Student: The target is a bacterial aldo-keto reductase: MVNLRSMLSPHGPVEGSLEAPLATLLELKERGLIRHIGLSNVTAKQVADAQKMTPIVCVQNLYNVAHRADDALVDALAAQHIAWVPFFPLGGFTPLQAQELNEVAASLEATPMQVALAWLLQRAPNILLIPGTSSRTHLAENIAAAELVLPAEALRTLDNIATAARR

The starting design is an 82-residue minibinder: SNTRRIAAKQIDDNVFVFANLYDNILFVTQIYVDDDDEVYVFHGVYDADDPDAEVTVPYTDEDGDFDTEIMPLSDFIDEIFS

Computed backbone of the complex, before any changes:
């Protein structure tokens, strides 16, 4: 799979046509040199426009419990069985630090990282994880996150993270 | 089936898997960590109703080198969700 990446910006993806670079990738696909095309750091409009040109198998965008601008796009792609790959699932350069995350983690006897990952896994079925670590110990902790069930009260508390950030 | 199943499993010392089976589509991430702690990520989207579907699975061979093998999707699902 080859991902066509739009320009990375601290304010999210930048609008603009992907037609020219996508046409190049489509030529490679028609020649059998690549099999699947994905998109990275793109807007919903860019996804829709790309889908008019070729099937898209995944989208990789910023998405986590505190950064939910693409909630609607995640759900729309899930309905089409298109994978969503969140980058910075735990905050990236500025790790997630929220009181709500720590409160839920303490109540469930889990780490804040496990809660953030459990939230992603439960948020939508099409979410594929990128590891934020090369540590086998941390990867084992992330494996345990899939067994963590977030009850409705915990989900309501976690929803406050994104709401508070917008205020 | 419209059921959704989430699993995560360490299937080898070097291989960690996160999987979501939804609407008979398997969304999977396989993470291989080599002896130098370099990370390799394998994403896949598979149709669980396809009897011919196959998954490329990373592993460490007898010489200690990275390699891949082909596994039927049904066997892979049974392994991950066991």
């Amino acid at each position: 799979m080859v991902n066509l990446r739009s320009m990375l910006s601290p304010h999210g993806p930048v609008e603009g046509s992907l037609e020219a670079p996508l046409a190049t990738l489509l030529e490679l696909k028609e020649r059998g040199l690549i099999r699947h095309i994905g998109l990275s750091n793109v807007t919903a409009k860019q996804v829709a426009d790309a889908q008019k040109m070729t099937p898209i198998v995944c989208v990789q965008n910023l998405y986590n419990v505190a950064h939910r601008a693409d909630d609607a796009l995640v759900d729309a792609l899930a309905a089409q069985h298109i994978a969503w790959v969140p980058f910075f699932p735990l905050g990236g350069f500025t790790p997630l630090q929220a009181q709500e995350l720590n409160e839920v983690a303490a109540s469930l006897e889990a780490t804040p990282m496990q809660v953030a990952l459990a939230w992603l896994l439960q948020r939508a079925p099409n979410i594929l994880l990128i590891p934020g670590t090369s540590s086998r110990t941390h990867l084992a902790e992330n494996i345990a996150a899939a067994e963590l069930v977030l009850p409705a009260e915990a989900l309501r508390t976690l929803d406050n993270i994104a709401t508070a950030a917008r205020r | 089936s419209n059921t959704r199943r989430i699993a995560a499993k360490q299937i080898d010392d070097n291989v960690f898997v996160f999987a979501n089976l939804y609407d008979n589509i398997l969304f999977v991430t396989q993470i291989y960590v080599d002896d130098d702690d370099e990370v390799y990520v394998f994403h896949g989207v598979y149709d669980a109703d396809d009897p011919d579907a196959e998954v490329t699975v990373p592993y460490t061979d007898e010489d200690g080198d990275f390699d891949t093998e082909i596994m039927p999707l049904s066997d892979f699902i049974d392994e991950i969700f066991s």

Where do they meet?

Tutor: The binder lays its strands across target loop residues P125 to P131, with the target's H81 and A83 to one side and its helical R136, L139 and I143 to the other. All structures and outcomes here are a model's predictions, plausible but never measured. Each mutant is compared with the best design so far, the template.

Student: What about the binder mutations V28A and V39A? V28 grazes target L128, and V39 rests on target S134.

Tutor: This mutant underperforms in silico. A39 still meets S134, but binder D23 and T29 lose hydrogen bonds to the target. Alanine may support the strands less well than valine.

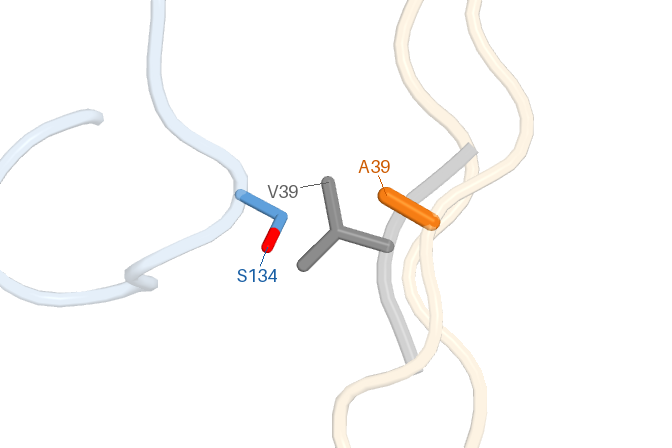
V39A beside target S134, with the old side chain gray and overlaid on the new pose, the new one orange and the target blue. Dashes in these pictures mark polar contacts in a single prediction; the discussion ignores those that don't recur across predictions.

Student: And A8M with I25S? A8 touches target I143, and I25 target H81.

Tutor: It ties with the template, which stays. In a shifted pose, M8 also reaches target A146 while S25 loses steady contact, so gain and loss may cancel.

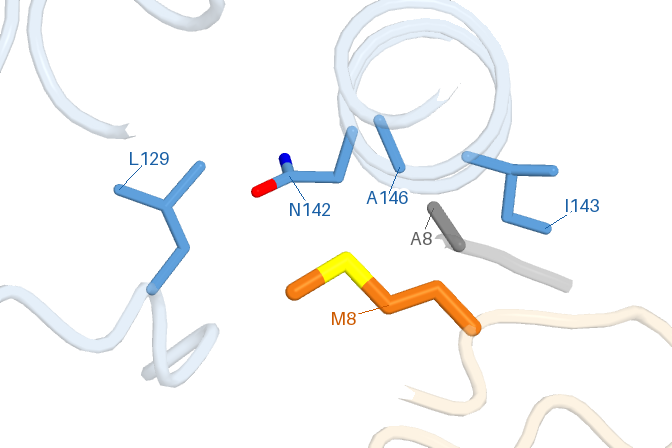
A8M with target L129, N142, I143 and A146.

Student: I6 lies against target Q122, and F27 against target H81, A83, P125 and N126. What do I6M and F27A do?

Tutor: Together they underperform. The binder shifts, putting M6 on target L121 and A146, and A27 on target L128 and I130. Losing the broad ring may be the cost, though neither mutation is isolated.

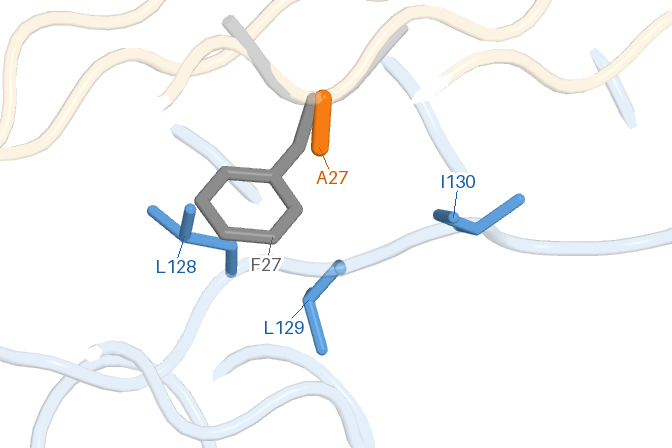
F27A, old binder overlaid, with target L128, L129 and I130.

Student: How about N20M with D67S? N20 touches target P125 and hydrogen-bonds to its backbone, while D67 has no steady contact.

Tutor: This mutant outperforms by a wide margin in silico and becomes the template. The pose shifts, M20 lies along target N126, I127 and L128, and binder R4 trades a hydrogen bond to the target's Q122 backbone for bonds at P125 and I127. A flexible, nonpolar chain plausibly suits this loop, but D67S may also contribute.

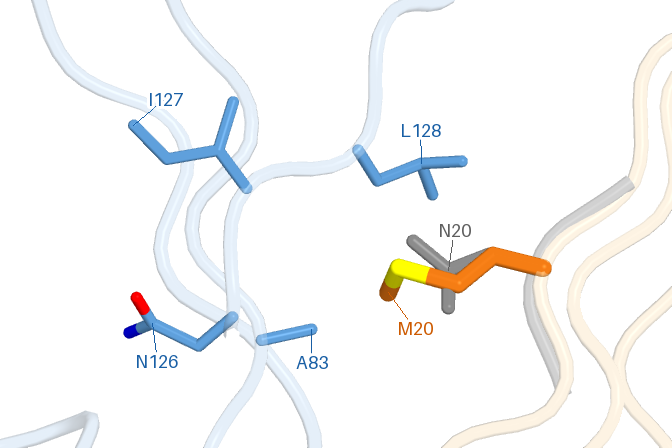
N20M, old binder overlaid, with target A83, N126, I127 and L128.

Student: In that template, F18 on the second strand contacts target P131, L139, N142 and I143. What does F18M do?

Tutor: It underperforms heavily, and the binder cannot be placed reliably. The patch between loop and helix probably needs a rigid, flat ring.

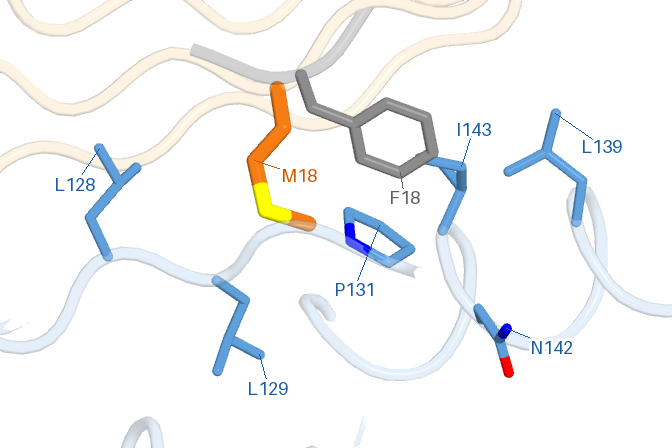
F18M with target L128, L129, P131, L139, N142 and I143.

Student: And F16N, on the same strand, where F16 covers target L139 and I143?

Tutor: The template far outperforms it. N16 keeps only L139, and binder F18 loses target L139 and N142. A small polar amide seems a poor cover for this greasy helix face.

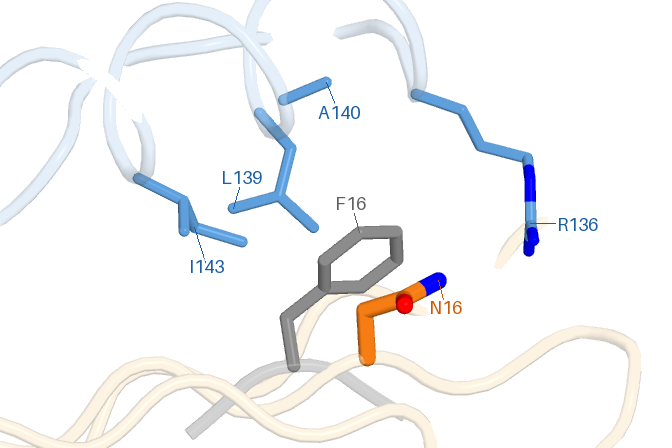
F16N with target R136, L139, A140 and I143.

Student: R4, in a binder loop, hydrogen-bonds to the target backbone at L121, A124, P125 and I127. What happens with R4M?

Tutor: It underperforms badly in silico. M4 rests on P125, but its side chain cannot donate hydrogen bonds to backbone carbonyls, which is likely arginine's job here.

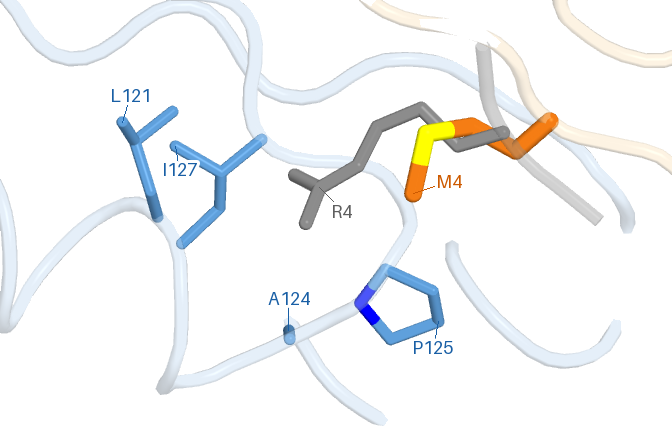
R4M with target L121, A124, P125 and I127.

Student: And R4V, replacing the same arginine?

Tutor: That greatly underperforms too, with no trustworthy pose. Valine has neither the reach nor the donors that this loop appears to need.

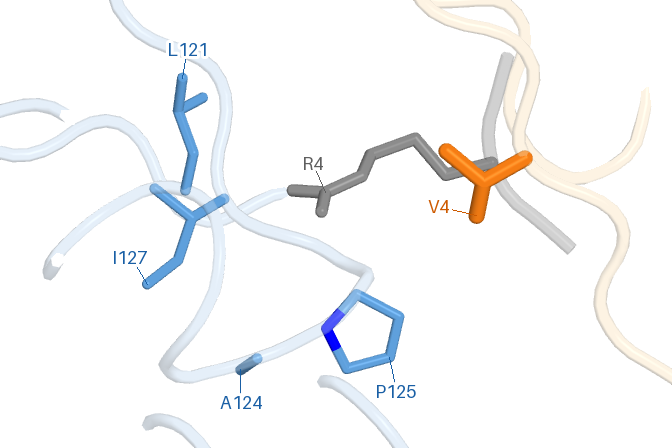
R4V with target L121, A124, P125 and I127.

Student: K9, on the first strand, only brushes target I143. What about K9I?

Tutor: It underperforms by a large margin. I9 has no steady contact, and binder F18, F27 and V33 lose some of theirs. The old lysine's faint contact doesn't explain so large an effect.

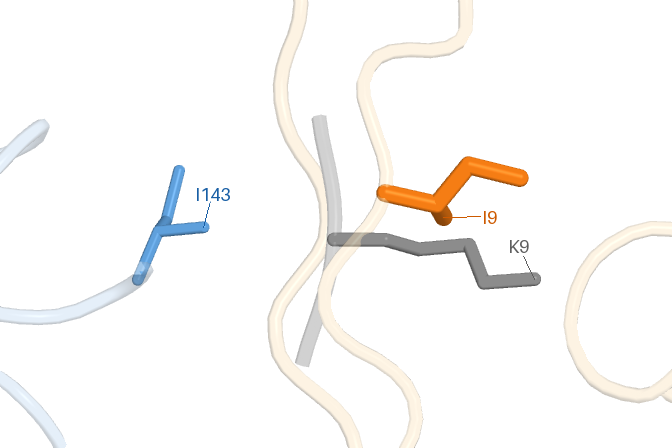
K9I with target I143.

Student: How do M20W and D50I fare? M20 lies on target N126, I127 and L128, and D50 forms a salt bridge with target R35.

Tutor: The pair underperforms. W20 gains target A83 but loses I127, and I50 cannot form the bridge. Either the bulky ring or the lost charge could be responsible.

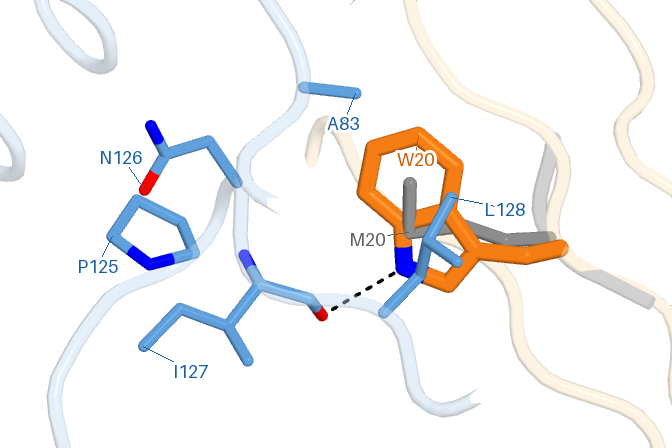
M20W with target A83 and P125 through L128.

Student: And I6V with D37I? I6 now skims target L121, and D37 pairs with target R136.

Tutor: In silico, the template outperforms it. Neither new residue holds a contact. Binder D36 gains a hydrogen bond to the R136 backbone, which perhaps cannot replace the salt bridge.

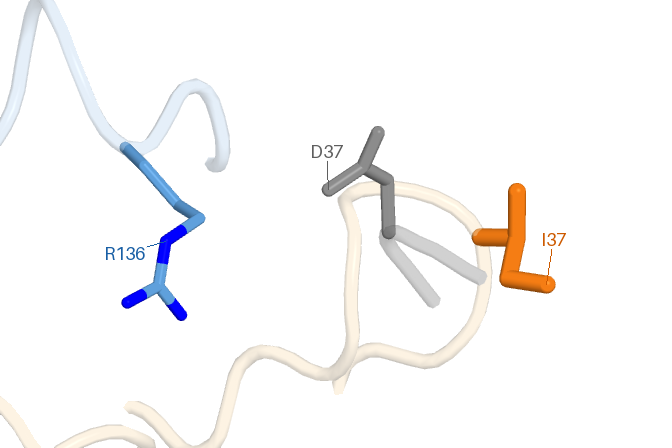
D37I with target R136.

Student: What of R4W with K9H, changing the backbone-binding arginine and the lysine near target I143?

Tutor: It underperforms severely, and no dependable pose emerges. Tryptophan probably cannot reproduce arginine's fan of hydrogen bonds, but both positions are sensitive alone, so the blame may be shared.

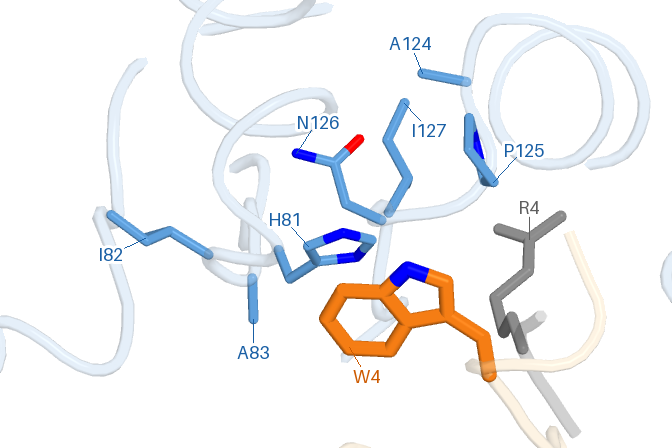
R4W with target H81 through A83 and A124 through I127.

Student: And N2H with M20I? N2 hardly meets target P125, while M20 spans target N126 to L128.

Tutor: This mutant falls far short, underperforming the template. H2 grazes target H81, I20 keeps only N126, and binder R4 loses its bonds to target P125 and I127. Branched isoleucine may lack methionine's reach, although N2H could matter too.

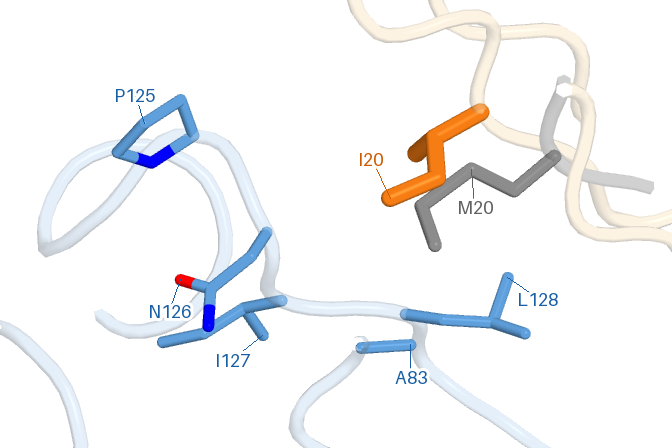
M20I with target A83 and P125 through L128.

Student: V33 leans on target R136 and hydrogen-bonds to it through its own backbone. What does V33T do?

Tutor: It underperforms sharply despite the similar shape. The pose shifts, T33 scarcely reaches R136, and binder D13 loses its bond to that arginine. A hydroxyl may be unwelcome where a methyl sat.

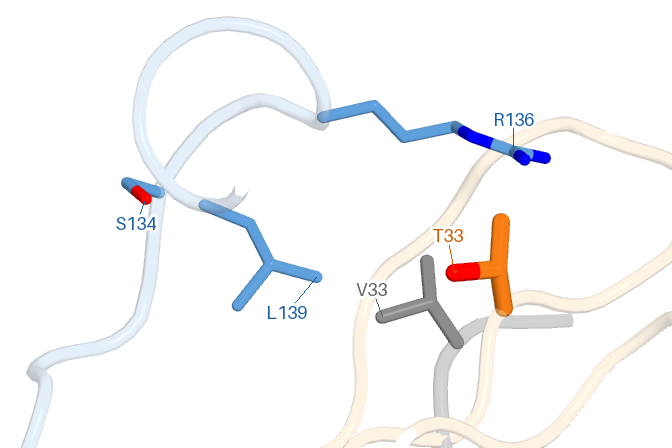
V33T with target S134, R136 and L139.

Student: How about F18V with T29I? F18 sits between target P131 and the helix, and T29 lightly touches target I130.

Tutor: The template outperforms it by far, and the mutant's placement is uncertain. That fits a need for the ring at 18, though the role of T29I is unknown.

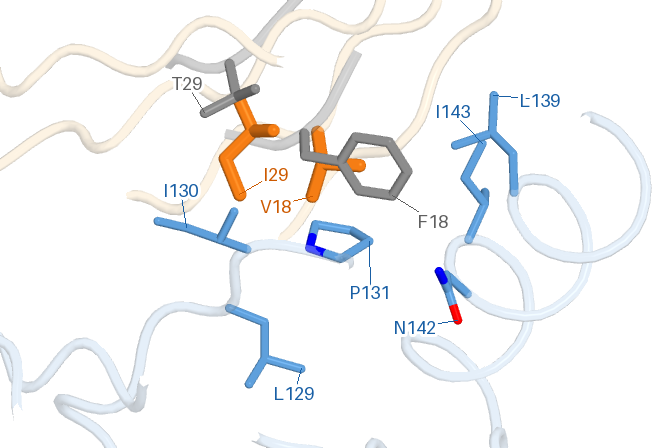
F18V and T29I with target L129 through P131, L139, N142 and I143.

Student: And D37W with D47E? D37 has its salt bridge to target R136, and D47 hydrogen-bonds to target H36.

Tutor: They underperform heavily in silico. W37 has no steady contact, and E47 touches H36 without the hydrogen bond. Binder D35 now pairs with R136, apparently without making up for these losses.

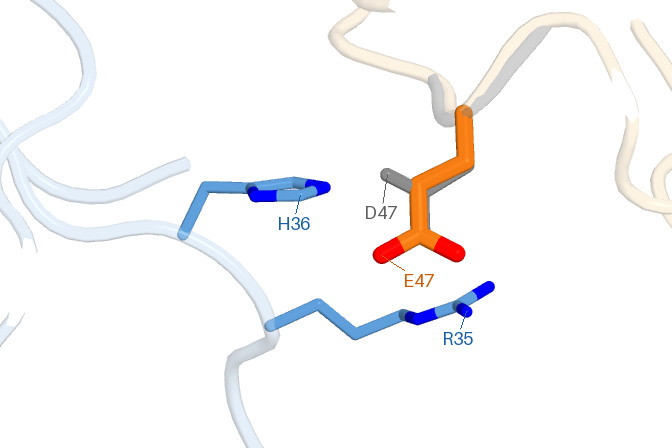
D47E with target R35 and H36.

Student: F27 now contacts target V57, C58, A83 and L128, and D50 pairs with target R35. What about F27L with D50E?

Tutor: It greatly underperforms. In a shifted pose, L27 meets target V85, L128 and I130. E50 keeps the salt bridge, so the missing ring is the likelier cause, though unproven.

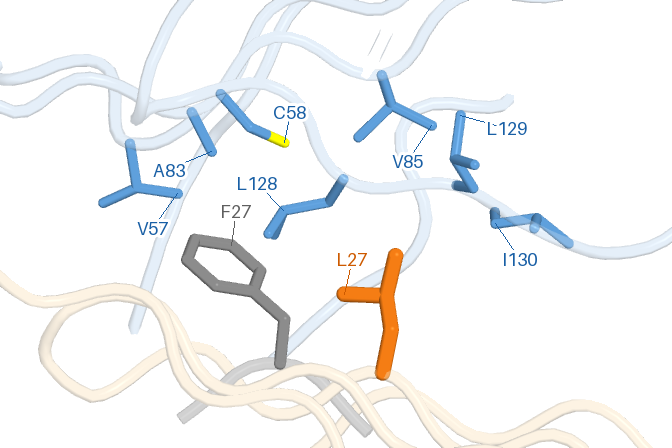
F27L with target V57, C58, A83, V85 and L128 through I130.

Student: And D34T? The backbone of D34 hydrogen-bonds to target R136.

Tutor: It outperforms the template in silico and replaces it. T34 keeps the backbone bond, and binder F16 gains contact with R136. Threonine favors strands and may steady this one, but the contacts explain little.

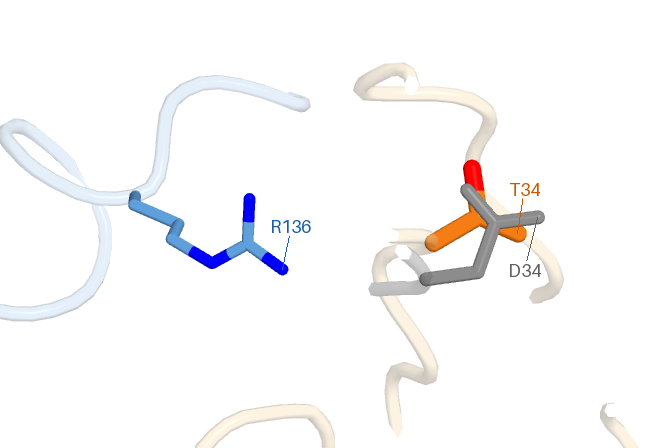
D34T with target R136.

Student: Which design comes out best overall?

Tutor: The one carrying N20M, D34T and D67S, which far outperforms the start in silico and has a confidently predicted interface: SNTRRIAAKQIDDNVFVFAMLYDNILFVTQIYVTDDDEVYVFHGVYDADDPDAEVTVPYTDEDGDFSTEIMPLSDFIDEIFS

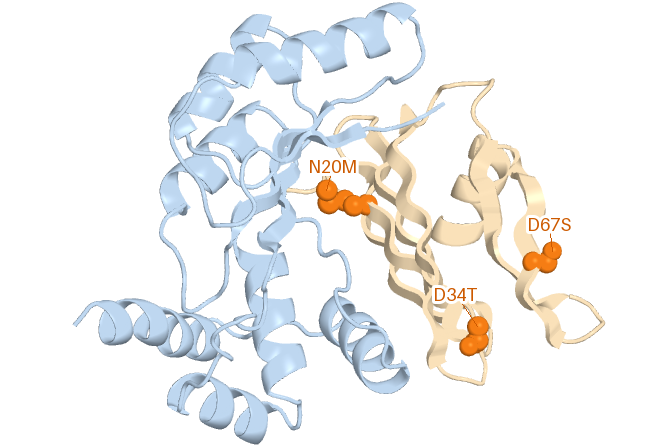
The final complex, with the target pale blue, the binder pale orange and the side chains of N20M, D34T and D67S as orange spheres.

Student: So what does this target want from a binder?

Tutor: The predictions favor a nonpolar center held by polar anchors. They favor arginine at binder position 4 to bond with the target backbone around P125, and phenylalanines at 16 and 18 to cover target L139 and I143. Paired mutations also point to flexible methionine at 20, along target I127 and L128, and phenylalanine at 27, near target V57 and A83.

Around target R136, they favor valine at binder position 33, threonine at 34 and probably aspartate at 37. The binder's D47 and D50 appear to suit target R35 and H36, and its K9 is best kept, for unclear reasons.

They argue against removing the rings, replacing the anchoring charges with greasy side chains, or putting a bulky or branched residue at 20. Even a swap as mild as valine to threonine can be costly at this predicted interface.